# Designing a minibinder against a CENP-V/GFA protein

The target was a bacterial CENP-V/GFA domain-containing protein.

Target sequence: MGKLIKGGCLCKKIRYKACAEPKWISICHCRMCQKAYGNTSATFVAFDAGQLEFTSGLPKYFQSSEIAKRGFCSECGSPIVFSYQSVDAVFIGTLDDPENWQPNGVHLGIESQIPWDIIHDDLPQHRTEDDPDFIAAGSK

Starting binder sequence: QSKKERVRRANERYTRRSKRVSERLRKEYNKAKAEQRAKGSGEESEKALAKIREKYRKKFIKEFLKVMEDHKKDEHKINN

Folding the sequences together gives this model.
Amino acid sequence: MGKLIKGGCLCKKIRYKACAEPKWISICHCRMCQKAYGNTSATFVAFDAGQLEFTSGLPKYFQSSEIAKRGFCSECGSPIVFSYQSVDAVFIGTLDDPENWQPNGVHLGIESQIPWDIIHDDLPQHRTEDDPDFIAAGSK
Amino acid sequence: QSKKERVRRANERYTRRSKRVSERLRKEYNKAKAEQRAKGSGEESEKALAKIREKYRKKFIKEFLKVMEDHKKDEHKINN
Repeated sequence: MGKLIKGGCLCKKIRYKACAEPKWISICHCRMCQKAYGNTSATFVAFDAGQLEFTSGLPKYFQSSEIAKRGFCSECGSPIVFSYQSVDAVFIGTLDDPENWQPNGVHLGIESQIPWDIIHDDLPQHRTEDDPDFIAAGSK
Repeated sequence: QSKKERVRRANERYTRRSKRVSERLRKEYNKAKAEQRAKGSGEESEKALAKIREKYRKKFIKEFLKVMEDHKKDEHKINN
């Protein structure tokens, strides 16, 4: 049985759901994600087009490149979604039950990993220049 | 076909087209990088690699914009 995934922003103005298993769950350590989200890394839970549905409110978007945008709550500032082409990826911390989901993809942007933020898993680790999809989504 | 089913099929095409572009350009980019690295190392090689990165950044943007435009056309047809 597929799990119903729900989440939203801090102030609850924005709520979303997905009735599909995530496409991938990956961690980005690049400088762009560090600055955009004010954290040492960002963990994304990705869905294919049409699988993520906003049930209350809508994010405000910052168009970060020609093909990518970053959605956030304009009331409370919570980062909600990173959209790149046909993929909508929410932050794992905005899920109602984040403990039910474990990264299974890759670490991106490893050249910018903060040295004391230790990686404890065996997931593949990629530099930004070695991920051409990331190259297209924006520049440093 | 119902509107719901047409939306689902359009999203599946969008996903499939996006994946096809990504997979092809990834292979081309990795090949171009490998060929350049085989010619040597040093400052000139790093400058050439930077040009390859910019070339493929532009190619990805151009081709993904086409996929996004095709998806918008599919959505328009569904709503008419």

Nothing was measured in the lab: all structures and outcomes here were computed predictions.

## The acidic patch and the Q85 loop

The first step was N30H, in the binder's helix 1, where the asparagine had no lasting contact with the target. Set against the starting design, the variant showed superior predicted binding and became the current lead. H30 lay against target D130 and hydrogen-bonded to its backbone, probably because histidine could span a gap that asparagine could not.

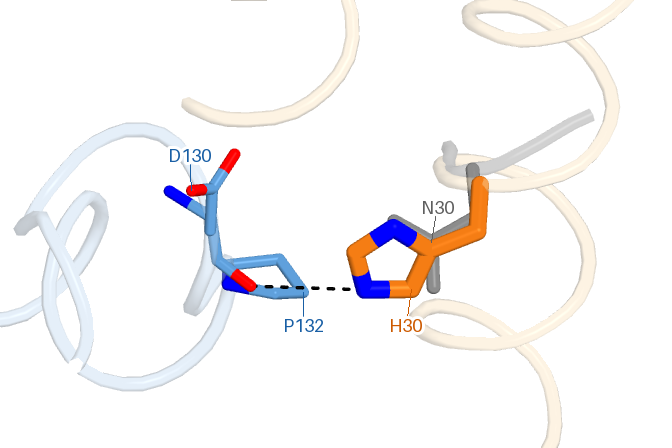
N30H beside target D130 and P132, with the old side chain in gray, the new one in orange and target residues in blue. The close-ups each come from a single predicted structure, whose polar contacts are dashed; the text counts only contacts that most of the models share.

Y14F+K33R+F64Q involved both binder helices. In helix 1, Y14 had touched target Q85 and S86, with a hydrogen bond to the Q85 backbone, and K33 had formed a salt bridge with target D130. In helix 2, F64 had rested on target I67 and Q85. Together, the mutations improved modelled binding and were kept.

F14 lost the hydrogen bond but added contact with target A49, while R33 paired with both target E129 and D130. Q64 hydrogen-bonded to target Q85, as did binder S22. Arginine's broad charged group and glutamine's amide plausibly suited these polar partners, although this step could not apportion the credit.

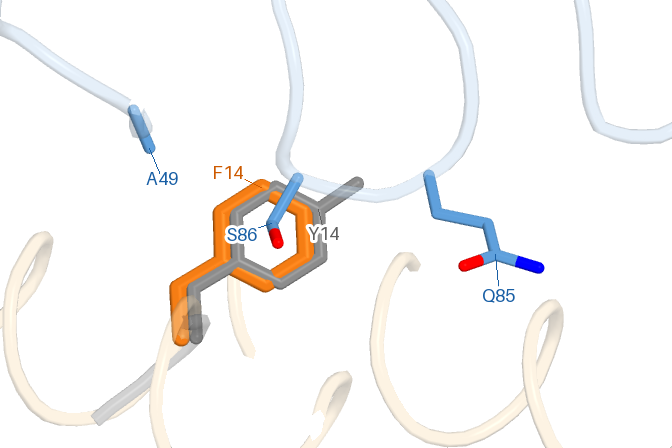
Y14F with target A49, Q85 and S86.

## Along helix 2

L65N replaced a binder leucine that sat against target E66 and I67. Predicted association was disfavored relative to the current lead, so leucine stayed. N65 only grazed those residues, and binder M68 lost its contact with target I67. A shorter, polar side chain probably covered the isoleucine poorly, and a new salt bridge from binder R57 to target E66 did not appear to compensate.

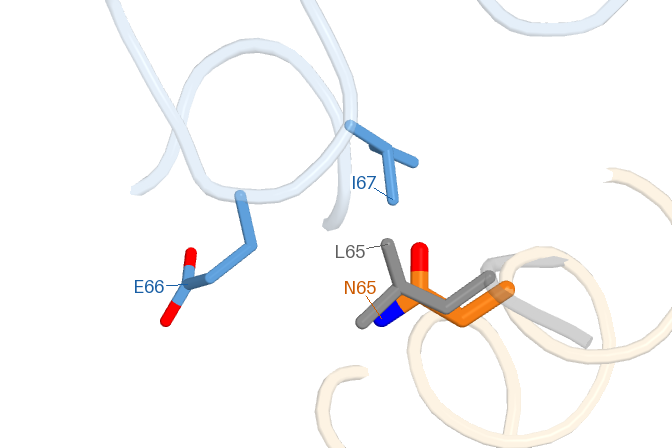
L65N with target E66 and I67.

H76E changed a residue near the end of helix 2 that had no stable target partner. Computed binding resembled that of the current lead, and the mutation was not adopted. E76 found no partner either, which likely explained the indifference.

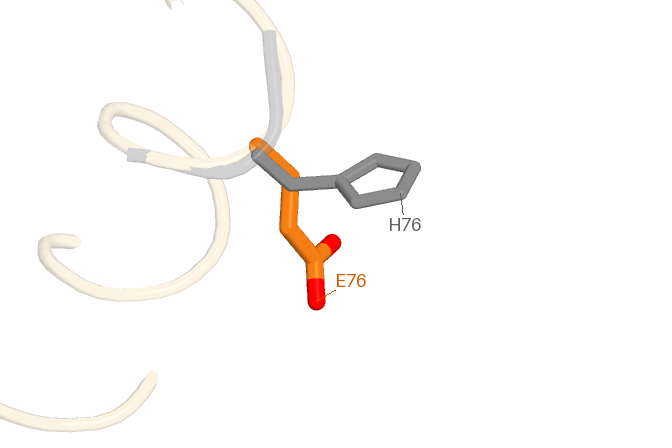
H76E, with no target residue near enough to draw.

F60M altered a binder side chain lying on target P132, D133 and A136. The model expected binding to rise, and the variant became the current lead. M60 touched the same residues, while binder S18 lost a hydrogen bond to target Q85 and binder R53 a salt bridge to target E129. The contacts did not explain the gain, though flexible methionine may have fitted better than a rigid ring.

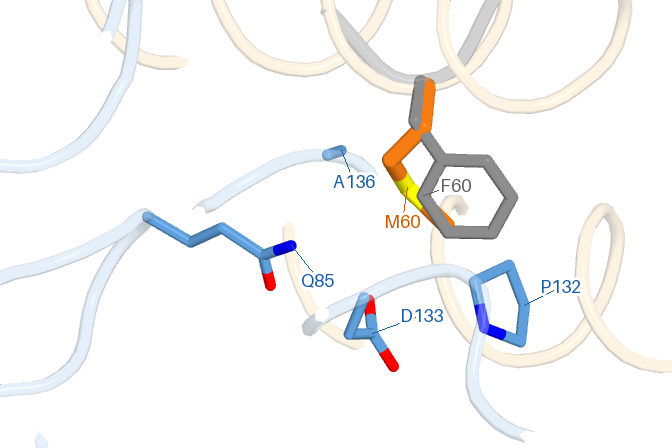
F60M with target Q85, P132, D133 and A136.

Q64F put the original phenylalanine in place of a glutamine that touched target I67 and hydrogen-bonded to target Q85. Compared with the current lead, predicted binding was inferior, and glutamine was retained. F64 contacted target I67, Y84 and Q85 but could not supply the hydrogen bond. This isolated one part of the earlier triple mutation and suggested that a polar partner for target Q85 mattered more than added packing.

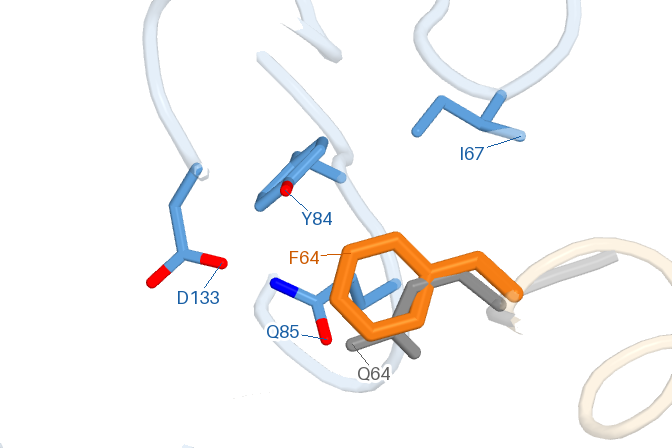
Q64F with target I67, Y84, Q85 and D133.

## The serines of helix 1

S22P replaced a binder serine that hydrogen-bonded to target Q85 and D133. The mutation severely impaired modelled binding and was dropped. P22 still touched target D133 but bonded to neither residue. Proline lacks both a hydroxyl and a backbone NH, so it probably strained the helix as well as removing the polar links.

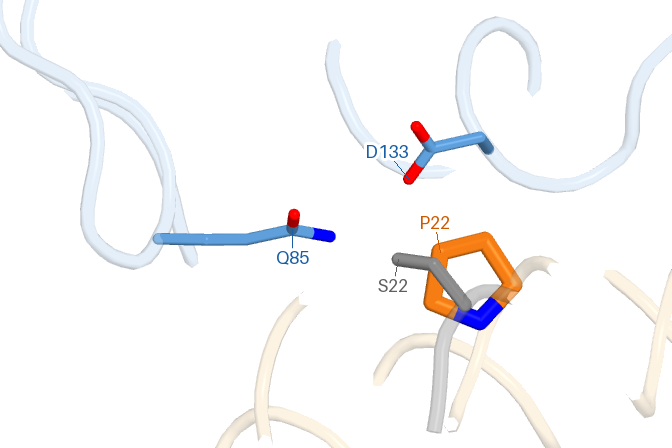
S22P with target Q85 and D133.

One turn away, S18Y changed a serine that only brushed target Q85 and S86. Association was predicted to be strongly disfavored relative to the current lead, which stood. Y18 pressed on both residues, but binder F14 lost contact with target Q85, binder T15 left target D48, and binder Q64 lost its hydrogen bond. Binder R33 and R37 also came near the like-charged target R127. The bulky ring seemed to have displaced the surrounding interface.

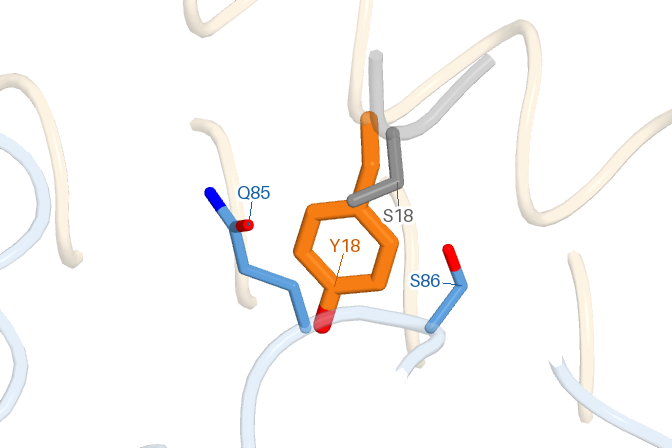
S18Y with target Q85 and S86.

S22H returned to the serine linking target Q85 and D133. Predicted binding trailed that of the current lead, and serine stayed. H22 kept a hydrogen bond to target D133 but not to Q85, and binder R26 lost its salt bridge with target D133. Although binder S18 and R53 regained polar contacts, histidine was probably too large for this spot.

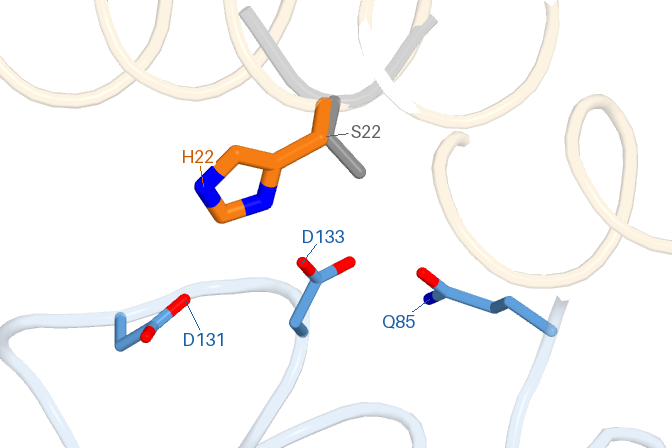
S22H with target Q85, D131 and D133.

## Around the target's C-terminal helix and the rim

R26Y+R37H+R57Y exchanged three binder arginines. R26 had formed salt bridges with target D131 and D133 and touched P132, R37 had skimmed target E129, and R57 had leaned on target I135 and K140. The model expected binding to fall, and none was kept. Y26 retained only the contact with target P132, H37 had no steady partner, and Y57 added target A136. Losing positive charge opposite the acidic patch was a likely cause, though no mutation was tested alone.

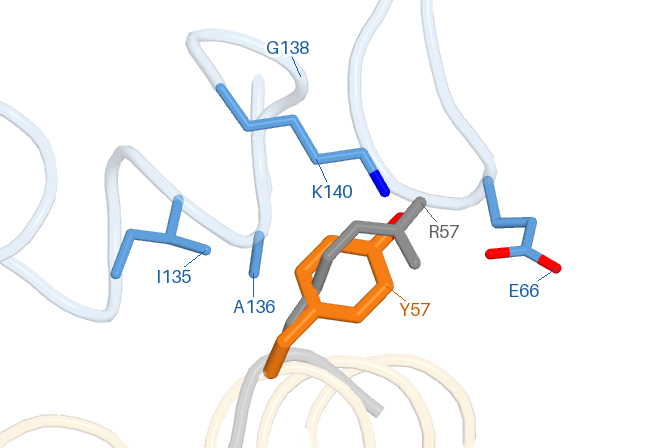
R57Y with target E66, I135, A136, G138 and K140.

H76E was then tried in the M60 background, where the histidine still made no persistent target contact. Its computed binding was indistinguishable from that of the current lead, and it was set aside. The glutamate again seemed too remote to matter.

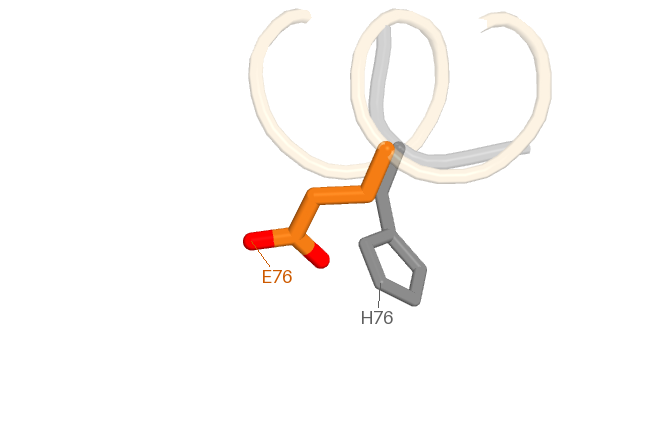
H76E, with no target residue within drawing range.

In K19D+Q36E+M60V, neither K19 nor Q36 of helix 1 had engaged the target, whereas M60 had covered target P132, D133 and A136. Introduced together, the mutations improved predicted binding and were carried forward.

D19 formed a salt bridge with target K23, despite lying near the negative target D48. E36 remained unengaged, and V60 sat on target P132 and A136. Binder T15 gained a hydrogen bond to the backbone of target A49, and binder S18 one to target S86, while binder F14, R26 and H30 gave up some packing. The new charge pair and the compact valine were both plausible contributors, but their effects were not separated.

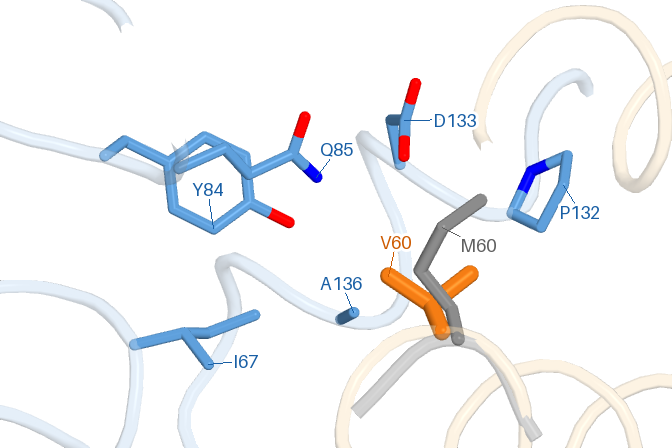
M60V with target I67, Y84, Q85, P132, D133 and A136.

Y56F removed the hydroxyl from a helix 2 tyrosine that scarcely reached target P132. Modelled association was on par with the current lead, so tyrosine remained. F56 made the same glancing contact, suggesting that the hydroxyl contributed little.

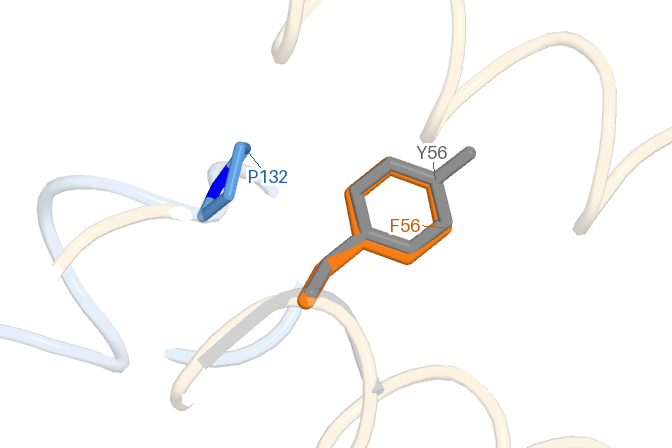
Y56F with target P132.

K58E reversed the charge of a helix 2 residue with no regular target contact. Predicted binding resembled that of the current lead, and lysine was kept. E58 also stayed clear of the target, presumably too far away for its charge to count.

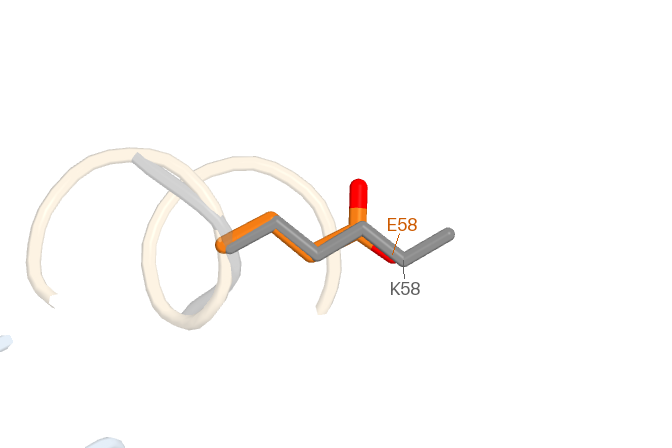
K58E, with no target residue close enough to show.

## The loop contacts and their neighbors

S18R replaced the binder serine that now hydrogen-bonded to target S86. Binding was expected to fall, and the mutation was discarded. R18 formed a salt bridge with target D48 and bonded to the backbone of target Q85, but it also approached the positive target K23. Binder D19 lost its bridge to that lysine, and binder T15 lost its hold on target D48 and A49. As with tyrosine, a large residue here apparently made contacts at its neighbors' expense.

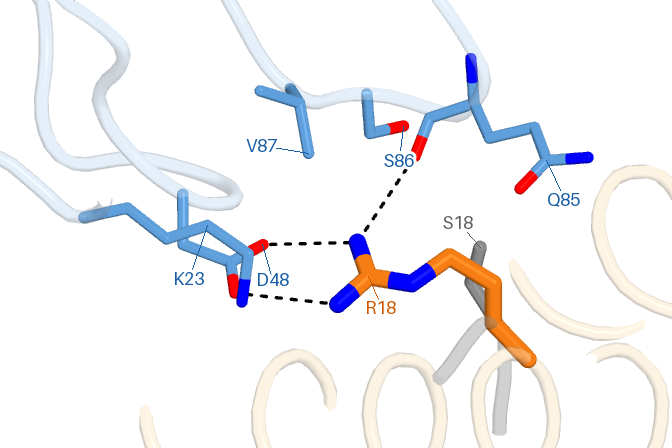
S18R with target K23, D48, Q85, S86 and V87.

Before D19S+R57Q+I61V, binder D19 had paired with target K23, binder R57 had rested on target I135 and A136, and binder I61 had touched target E66. Set against the current lead, the variant was inferior in predicted binding and was not kept. Q57 and V61 preserved their packing, and Q57 added a hydrogen bond to target S139. S19 hardly reached target K23, however, and binder T15 lost its bond to target A49. The missing salt bridge was a reasonable suspect, though the other mutations could have contributed.

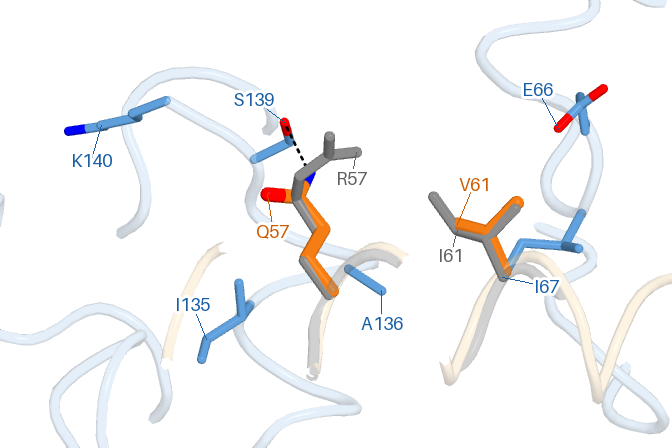
R57Q+I61V with target E66, I67, I135, A136, S139 and K140.

N11S+Y56Q+Q64H changed an asparagine lying on target A49, the tyrosine at the edge of target P132, and the glutamine that met target I67 and Q85. The combination greatly impaired computed binding and was rejected. S11 only brushed target A49 and G50, and Q56 remained marginal. H64 kept the hydrogen bond to target Q85 but lost target I67. Binder T15 also lost its bond to target A49, and binder R26 let go of target D131. Several losses may have added up, with no single mutation clearly responsible.

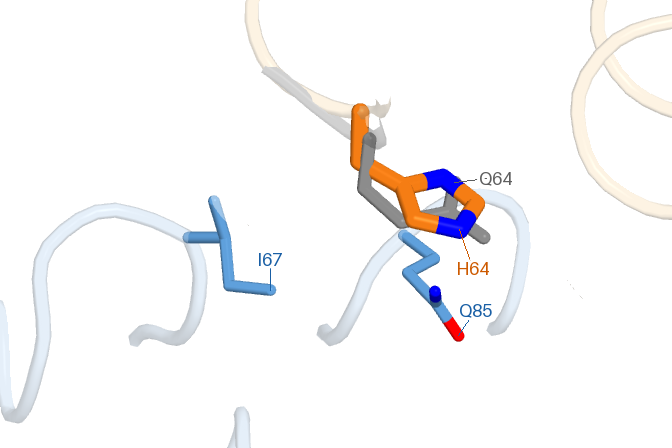
Q64H with target I67 and Q85.

## The whole interface

The best design carried Y14F+K19D+N30H+K33R+Q36E+F60V+F64Q. Its predicted binding was far better than that of the start, and its interface was modelled with confidence.

Final binder sequence: QSKKERVRRANERFTRRSDRVSERLRKEYHKARAEERAKGSGEESEKALAKIREKYRKKVIKEQLKVMEDHKKDEHKINN

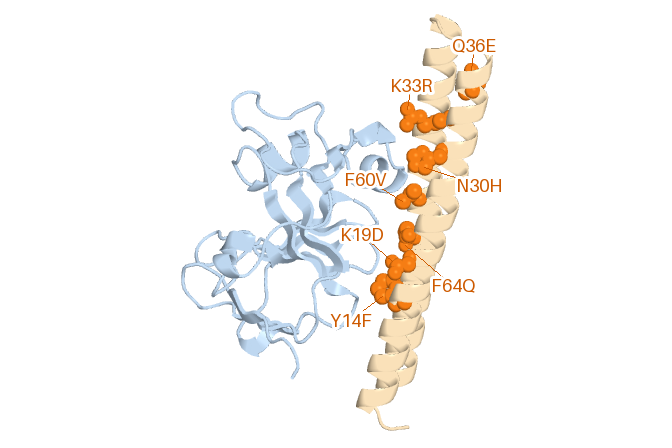
The final complex, with the target in pale blue, the binder in pale orange and side chains that differ from the start as orange spheres.

Opposite the target's acidic E129–D133 stretch, the predictions favored a binder with positive charges and hydrogen-bond donors: arginines at 26, 33 and 53, with Y29 and H30 reaching the target backbone. Around target Q85 and S86, they favored small serines at binder positions 18 and 22 and a glutamine at 64. Binder N11, F14 and T15 covered target A49, and an aspartate at 19 complemented target K23, although these were never tested individually.

For nonpolar packing, the predictions favored a non-aromatic residue at binder position 60, over target P132 and A136, and binder L65 alongside M68 on target I67. They disfavored bulk at 18 or 22, proline at 22, a short polar residue at 65, phenylalanine at 64, and combinations that removed the salt bridges of binder D19 or R26. The mutations tried singly at 56, 58 and 76 offered no predicted benefit.